The starting design is a nanobody that sits across the strands and connecting loops of a sensory transduction regulator from Streptosporangiaceae. Every structure here is computed, and every verdict on binding comes from a prediction about the interface, with nothing measured.

The target, possibly one domain of the full protein: MTPSPPVVRPDRQLVEEILNELELGYTVDSEGDLAIATPQLTVYFLFGQEGALFTVRTFYERKFSVADKPKLLTALNEWNVDTVWPKVYAYTQDNGVVRVIGDSQLYCGAGVTREHLTTVIAHWTRSAIRFHRWLTDRLAYEIG

The starting nanobody: EVQLVESGGGLVQAGGSLRLSCVASGIDVAISHLAWYRQPPGNERDWVATISIYGIRYADSVKGRFTVSRDNAKNTLYLQMNSLEPEDTATYYCWDKFLRIWGQGTLVTVSS

A model of the two together, with the target as the first chain:
């Protein structure tokens, strides 16, 4: 008889353990948020509703001009049509710089197993990187 | 356009209290990831407090003295500062973490 794996709501300590097992380097920022930071993208792990809403949110470091926003939005729509994760979107900062964010979310109200969460984290961190590479190629000859 | 506008700074004696406001436009304070930072003269910006749907957190240096809150009807974030010390002298900024948008800041001067 095999006992059922325990289910838990994600929290920072569990995700830190998983990131260590996956050999993914991370930091804890000044606000206490867990992140994987690279020059190209920063991946945040967020625990809403006391762990019932688990979000992997990626901030893409590349800056775009307002003049390039229409080409960017077309590319983002193409990605969102063809791909499940991350959901990608753009916004314009008050200094006129356009930025991209990608979100992947899981509802964990009844909890998830550690193994399930590990698979999700591995998949979504790879998907965040895949989008960066895809966007770079997609815009290579349209935006300098 | 997203904007954050701080107000409420001024000169206050040590031991006093002051409430700062950050009025937001273009975002909904109720669901935003907002923080207070402060920059003492000649120094880097230091984190003070965060409020979001993920909870409320404070820097150790202000715990028990400062309280962050929000008024969703006014789309405003507040920082209540009590038992002020000269070391709290700084320009205080409102920050939206995920949109990476700063307010322009409000100066707080705590005199001995």
């Amino acid at each position: 008889m095999t006992p059922s794996p325990p289910v838990v709501r994600p929290d920072r300590q569990l995700v830190e353990e998983i990131l260590n097992e996956l050999e993914l380097g991370y930091t804890v920022d000044s606000e206490g948020d867990l992140a994987i930071a690279t020059p190209q993208l920063t991946v945040y792990f967020l625990f809403g509703q006391e762990g019932a809403l688990f979000t992997v949110r990626t901030f893409y470091e590349r800056k775009f001009s307002v003049a390039d926003k229409p080409k960017l939005l077309t590319a983002l729509n193409e990605w969102n049509v063809d791909t499940v994760w991350p959901k990608v979107y753009a916004y314009t900062q008050d200094n006129g710089v356009v930025r991209v964010i990608g979100d992947s979310q899981l509802y964990c109200g009844a909890g998830v197993t550690r193994e399930h969460l590990t698979t999700v984290i591995a998949h979504w961190t790879r998907s965040a990187i895949r989008f960066h590479r895809w966007l770079t190629d997609r815009l290579a000859y349209e935006i300098g | 356009e997203v904007q954050l506008v701080e107000s409420g700074g001024g000169l206050v004696q040590a031991g006093g209290s002051l409430r700062l406001s950050c009025v937001a436009s273009g975002i909904d304070v109720a669901i935003s990831h907002l923080a207070w930072y402060r920059q003492p003269p000649g120094n880097e910006r230091d984190w003070v407090a965060t409020i979001s749907i993920y909870g409320i957190r404070y820097a150790d240096s202000v715990k028990g003295r400062f309280t962050v809150s929000r008024d969703n009807a006014k789309n405003t974030l507040y920082l209540q500062m009590n038992s002020l010390e000269p070391e709290d002298t700084a320009t205080y900024y409102c920050w939206d973490k995920f949109l990476r948008i700063w307010g322009q800041g409000t100066l707080v001067t705590v005199s001995s």

Numbering runs sequentially along each chain, without an antibody scheme. The target's acidic patch of Asp29, Glu31 and Asp33 meets binder His33 in CDR1, Arg57 in CDR2 and Lys97 in CDR3. From there CDR3 crosses a largely aromatic surface, where binder Phe98 rests on target Tyr44 and Leu46, and binder Leu99 on target Tyr91. Binder Arg100 then forms a salt bridge with target Glu61. Each mutant is made from, and compared with, the best design so far, called the template.

Once Thr50Tyr and Tyr54Ile are in CDR2, predicted affinity is far lower. In the template, Thr50 hydrogen-bonds to target Glu31, and Tyr54 lies against target Leu46, Phe47 and Gly48. The mutant cannot be placed reliably. A ring at 50 may crowd the glutamate, or isoleucine may cover less surface, but the effects cannot be separated.

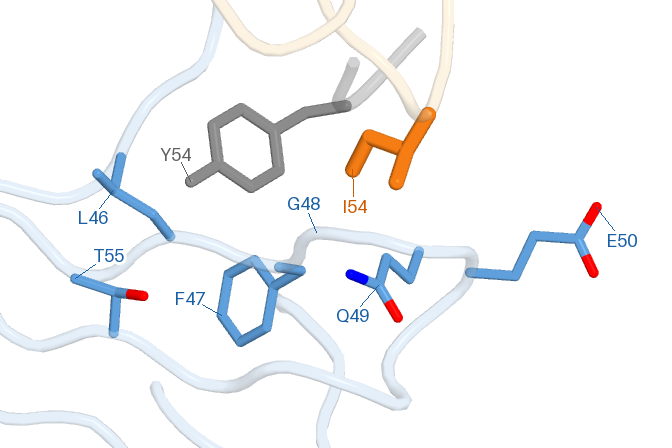
Tyr54Ile, with the old side chain in gray, the new one in orange and target residues, including Leu46, Phe47 and Gly48, in blue. The close-ups each come from a single predicted structure, whose polar contacts are dashed; the text counts only contacts that most of the models share.

With Arg57Pro and Lys97Arg, modelled affinity is severely compromised. Binder Arg57 and Lys97 both form salt bridges to the acidic patch, and no dependable pose emerges after their replacement. Proline removes a charge and constrains the backbone, while arginine keeps the charge at 97 but changes its shape. Either could be responsible.

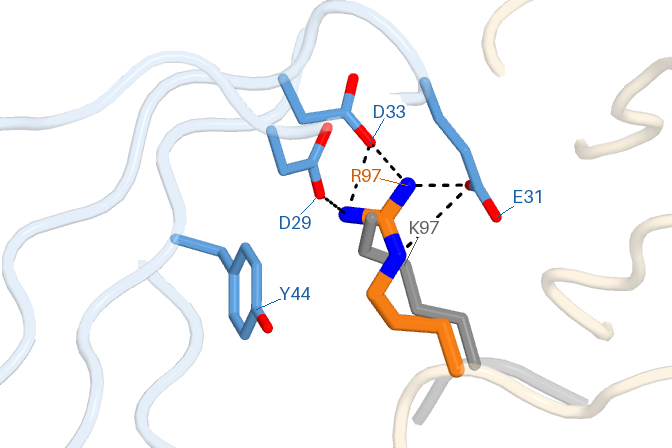
Lys97Arg beside target Asp29, Glu31, Asp33 and Tyr44.

The Phe98Tyr mutant is predicted to be affinity-lowering. The template's phenylalanine nestles against target Tyr44, Leu46 and Arg57. Tyrosine adds only a hydroxyl, which is costly to bury without a partner, but the mutant's placement is too uncertain for contacts to explain the loss.

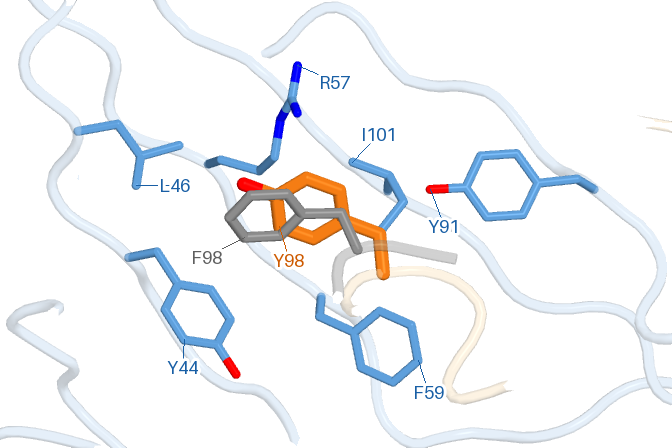
Phe98Tyr among target Tyr44, Leu46, Arg57 and Tyr91.

For Phe98His with Leu99Ile, the computed binding call is a gain. His98 keeps the contacts with target Tyr44 and Leu46, gives up those with target Arg57 and Tyr91, and hydrogen-bonds to target Asp33. Ile99 preserves leucine's backbone hydrogen bond to target Tyr91 and also reaches target Ile101. Elsewhere, binder Val2 meets target Tyr91, while binder Tyr37 and Trp47 let go of target Glu31. A polar ring plausibly suits the border between acidic and hydrophobic surfaces, although neither edit can take sole credit. Both enter the template.

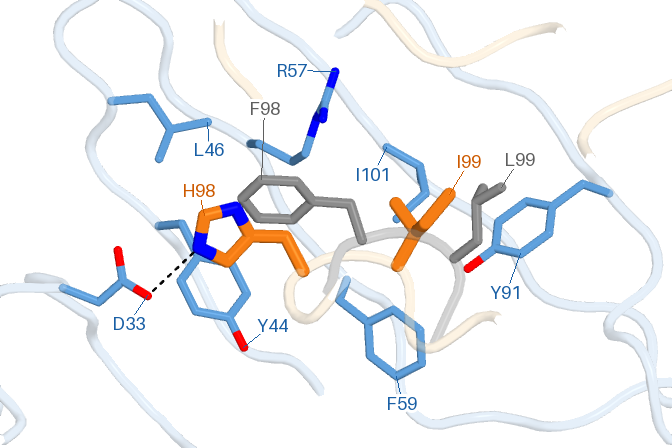
Phe98His and Leu99Ile with target Asp33, Tyr44, Leu46, Tyr91 and Ile101.

Between this template and a mutant carrying Ile31Thr and Ile99Phe, the better predicted binder is the mutant. In CDR1, Ile31 only grazes the target, whereas Thr31 settles against target Gly48. Phe99 keeps isoleucine's contacts and extends to target Arg57 and Tyr89, suggesting that a broad ring fills this surface better. The pair wins even though binder Lys97 loses its salt bridge to target Glu31, and both edits are carried forward.

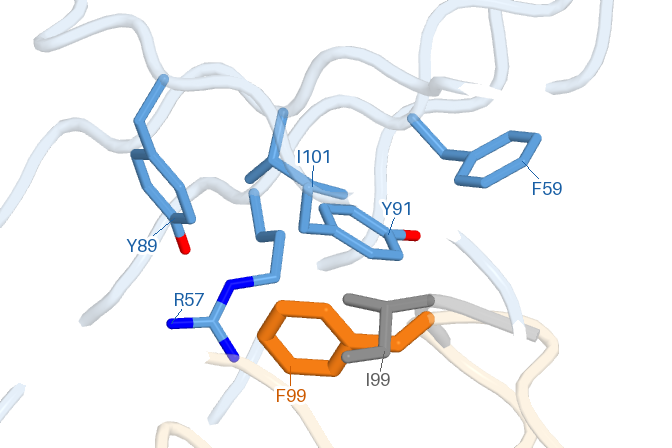
Ile99Phe with target Arg57, Tyr89, Tyr91 and Ile101.

Once Tyr54Arg and Phe99Asp are introduced, affinity is expected to be much lower. Binder Tyr54 by now leans on target Arg12 and Gly32, so an arginine there could face charge repulsion. Aspartate at 99 would put a small charged group where a ring lies among tyrosines and isoleucine. Both reasons are inferences, since the mutant has no trustworthy pose.

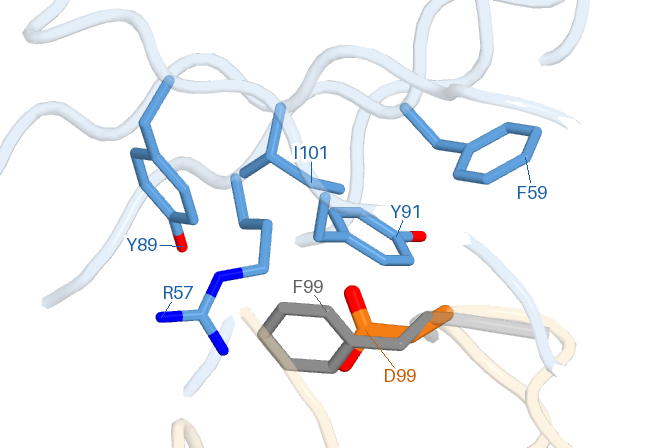
Phe99Asp, with the mutant laid onto the template's pose, near target Arg57, Tyr89, Tyr91 and Ile101.

Ile101Lys leaves predicted affinity badly compromised. Binder Ile101, at the end of CDR3, rests against target Gln93, and the lysine mutant cannot be positioned with confidence. A compact hydrophobic side chain may fit here better than a long charged one, though this modest contact hardly explains so large a drop.

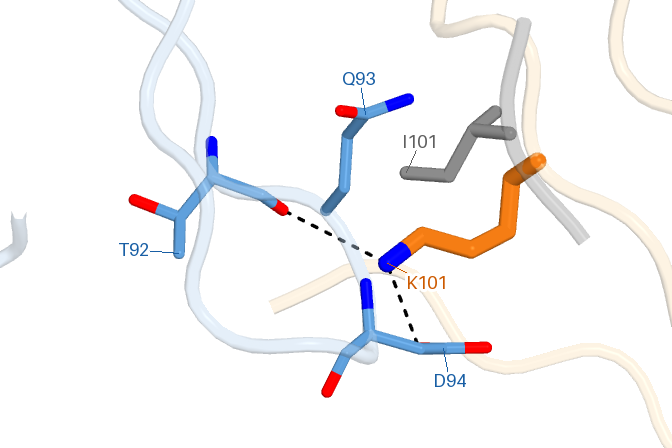
Ile101Lys next to target Thr92, Gln93 and Asp94.

The mutant combining Lys97Leu and Ile101Leu is modelled as strongly affinity-lowering. The template's Lys97 pairs with target Asp29 and Asp33, which leucine cannot do. That looks the more serious change, but the mutant's pose is unresolved, and reshaping the side chain beside target Gln93 may also cost something.

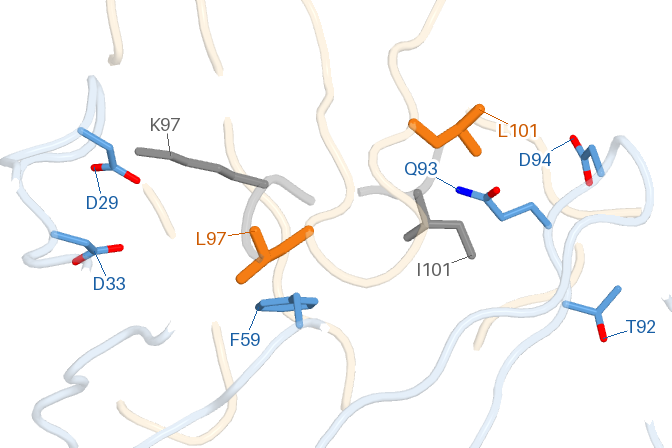
Lys97Leu and Ile101Leu with target Asp29, Asp33, Gln93 and Asp94.

For Arg57Asn with His98Ile, the predicted call is a large loss of binding. In the template, binder Arg57 forms a salt bridge with target Glu31, and His98 hydrogen-bonds to target Asp33. Asparagine lacks the charge and isoleucine the polar ring, so the hold on the acidic patch probably suffers. No reliable complex is available to confirm this.

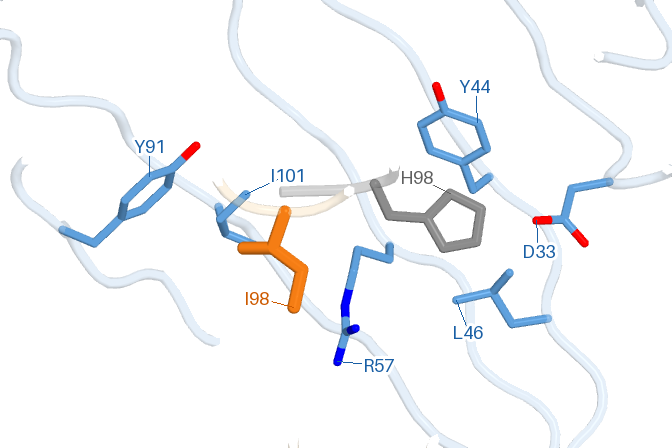
His98Ile among target Asp33, Tyr44 and Leu46.

Of the template and the His98Tyr mutant, the mutant is expected to bind better. Tyr98 has the same partners as histidine, hydrogen-bonding to target Asp33 and lying against target Tyr44 and Leu46. The larger ring may fit more snugly, though the contacts alone do not show why it wins. Binder Tyr54 now touches target Asp33 and binder Ile101 touches target Asp94, while binder Thr50 and Arg100 lose contact with target Glu31 and Thr42, respectively. Tyr98 joins the template.

Notice that tyrosine lost at this position earlier. There it replaced phenylalanine, in a binder with Ile31 and Leu99. An edit's outcome belongs to the residue it replaces and to the sequence around it.

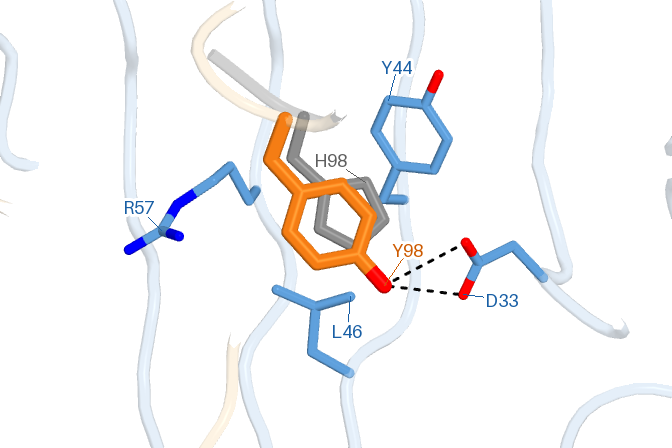
His98Tyr with target Asp33, Tyr44, Leu46 and Arg57.

With His33Arg and Phe99Leu in the sequence, computed affinity falls steeply. The template's His33 hydrogen-bonds to target Glu31 and Asp33. Arginine has a suitable charge but may be too long for that space, and leucine gives up the ring at 99. The mutant's own contacts cannot be assigned with any certainty.

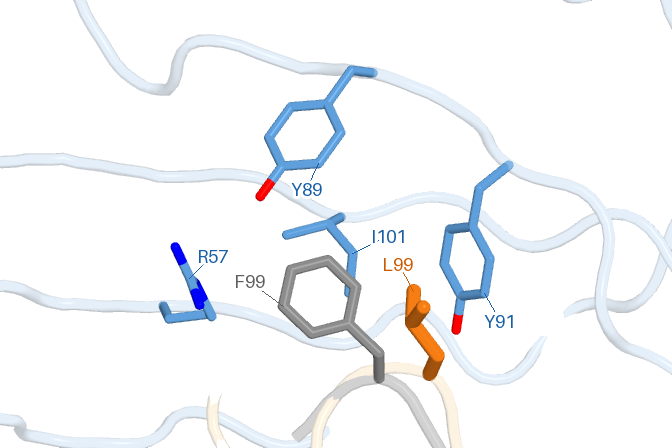
Phe99Leu facing target Arg57, Tyr89, Tyr91 and Ile101.

Expected affinity for Arg100Gln is heavily compromised. Binder Arg100 lies along target Phe59 and pairs with target Glu61, while its backbone hydrogen-bonds to target Gln93. Glutamine would relieve the like-charge approach to target Arg99, yet the mutant finds no convincing pose. The salt bridge and long side chain appear to outweigh that repulsion.

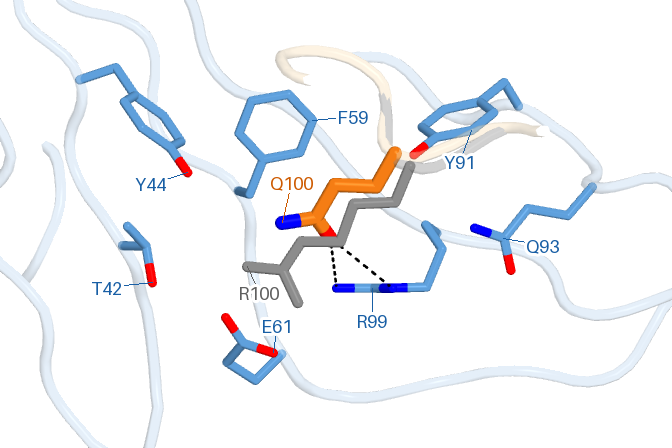
Arg100Gln among target Phe59, Glu61, Gln93 and Arg99.

Together, Arg57Lys and Phe99Leu are predicted to be affinity-lowering. Lys57 hydrogen-bonds to the backbone of target Ser30 in place of arginine's salt bridge to target Glu31, so keeping a charge need not keep its partner. Leu99 still touches target Tyr91 and Ile101 but falls short of target Arg57 and Tyr89. This loss is milder than when the same leucine accompanied His33Arg, which hints that arginine at 33 does harm of its own.

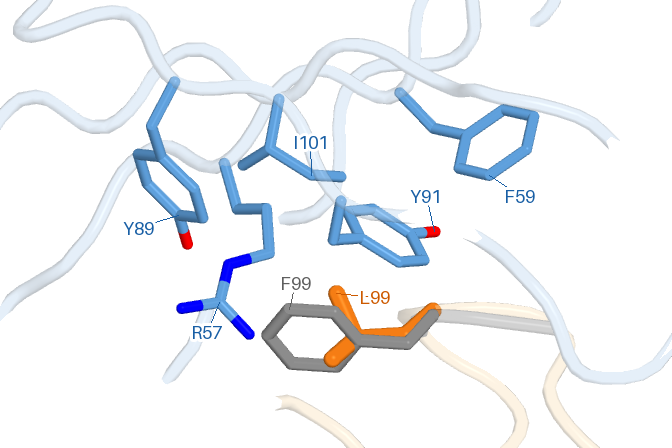
Phe99Leu with target Arg57, Phe59, Tyr89, Tyr91 and Ile101.

The modelled binding call for Ile101Glu is a large loss. Like isoleucine, the glutamate contacts target Gln93 and Asp94, and it even adds a hydrogen bond to the latter's backbone. However, it brings negative charge close to that aspartate, and neighbouring binder Trp102 loses both its packing and its backbone hydrogen bond there. Repulsion probably costs more than the new bond returns.

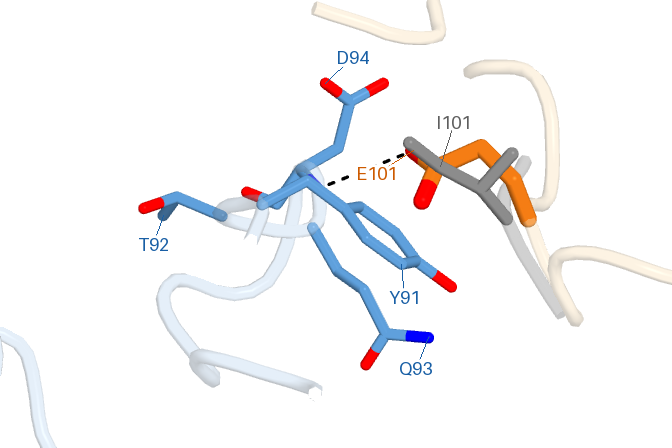
Ile101Glu alongside target Tyr91, Thr92, Gln93 and Asp94.

Between the template and a mutant with His33Lys and Arg100Asn, the better predicted binder is the template, by far. Lysine may not reproduce histidine's hydrogen bonds to target Glu31 and Asp33, and asparagine cannot form the salt bridge to target Glu61. The mutant's placement is doubtful, but the glutamine result suggests that losing Arg100 could be enough.

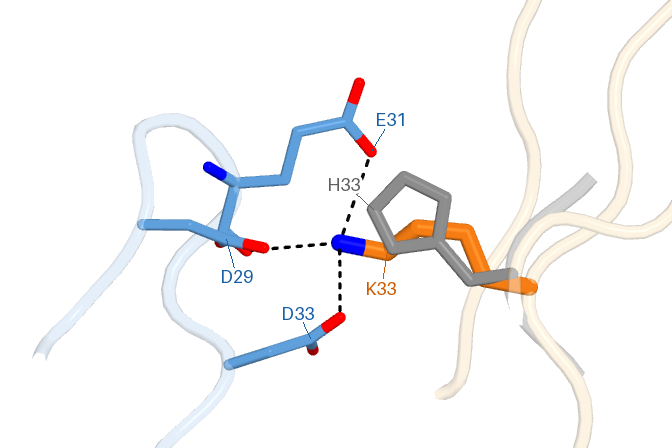
His33Lys near target Asp29, Glu31 and Asp33.

Once Arg57His and Arg100Met are present, predicted affinity is much lower. Methionine could in principle still lie on target Phe59, but it offers target Glu61 no charge. Histidine is short and mostly neutral, a poor substitute opposite target Glu31. With no credible pose for this mutant, lost salt bridges remain a likely but unconfirmed cause.

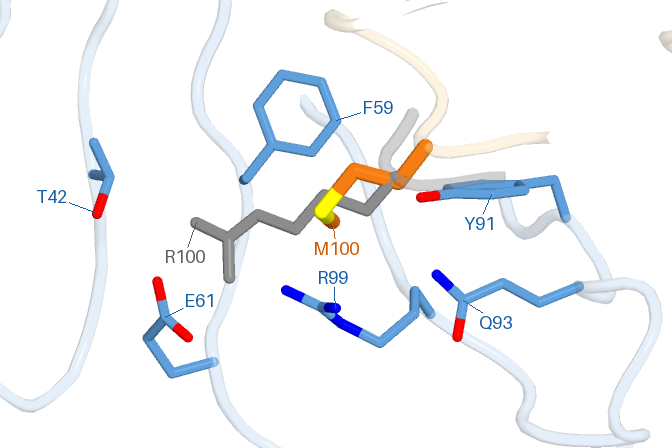
Arg100Met with target Phe59, Glu61, Gln93 and Arg99.

The Phe99Val mutant is computed to be sharply affinity-lowering. Valine retains the backbone hydrogen bond to target Tyr91 and the packing with target Tyr91 and Ile101, but cannot reach target Arg57 or Tyr89. Binder Tyr54 also parts from target Arg12, and binder Ile101 from target Asp94. Because this edit stands alone, it is the clearest evidence that the ring's reach matters.

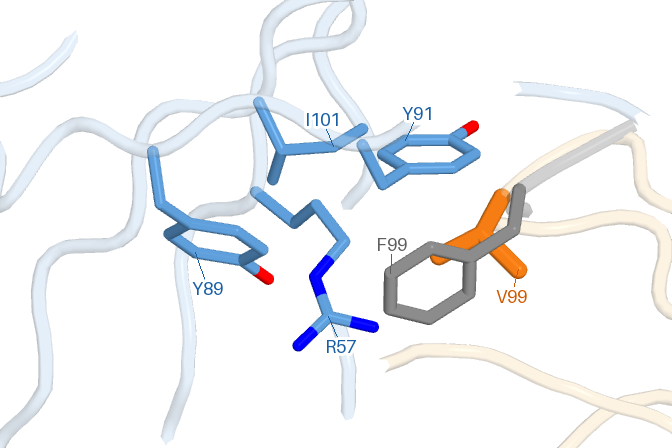
Phe99Val facing target Arg57, Tyr89, Tyr91 and Ile101.

The best design overall carries Ile31Thr, Phe98Tyr and Leu99Phe relative to the start. It is predicted to bind far better than the starting nanobody, and its interface is modelled with confidence.

Its sequence: EVQLVESGGGLVQAGGSLRLSCVASGIDVATSHLAWYRQPPGNERDWVATISIYGIRYADSVKGRFTVSRDNAKNTLYLQMNSLEPEDTATYYCWDKYFRIWGQGTLVTVSS

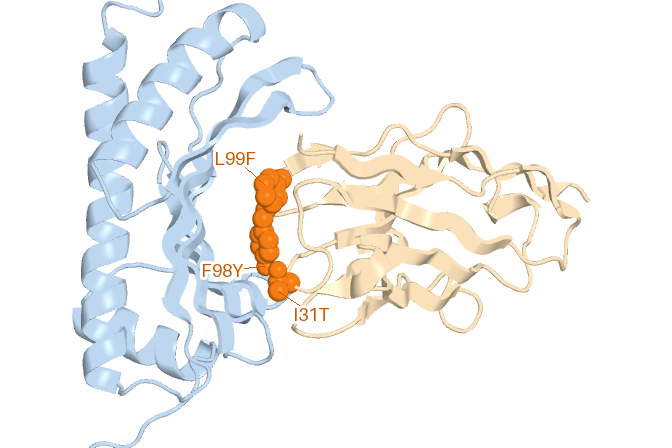
The whole final complex, with the target in pale blue, the binder in pale orange and the side chains that differ from the start as orange spheres.

Against this target, the predictions favor a binder whose CDR3 follows the changing chemistry of the surface. Lys97 supplies positive charge to target Asp29 and Asp33, supported at the acidic patch by binder His33 and Arg57. Position 98 does best with a ring that both covers target Tyr44 and Leu46 and hydrogen-bonds to target Asp33, with tyrosine preferred to histidine when Thr31 and Phe99 are present. Position 99 calls for an aromatic ring broad enough to reach target Arg57 and Tyr89, position 100 for arginine opposite target Glu61, and position 101 for an uncharged side chain such as isoleucine.

The predictions disfavor shrinking the side chain at 99, neutralizing 100 and placing either charge at 101. On the weaker evidence of paired edits, they also argue against replacing binder His33, Tyr54, Arg57 or Lys97, even with a positive residue that looks suited to an acidic surface.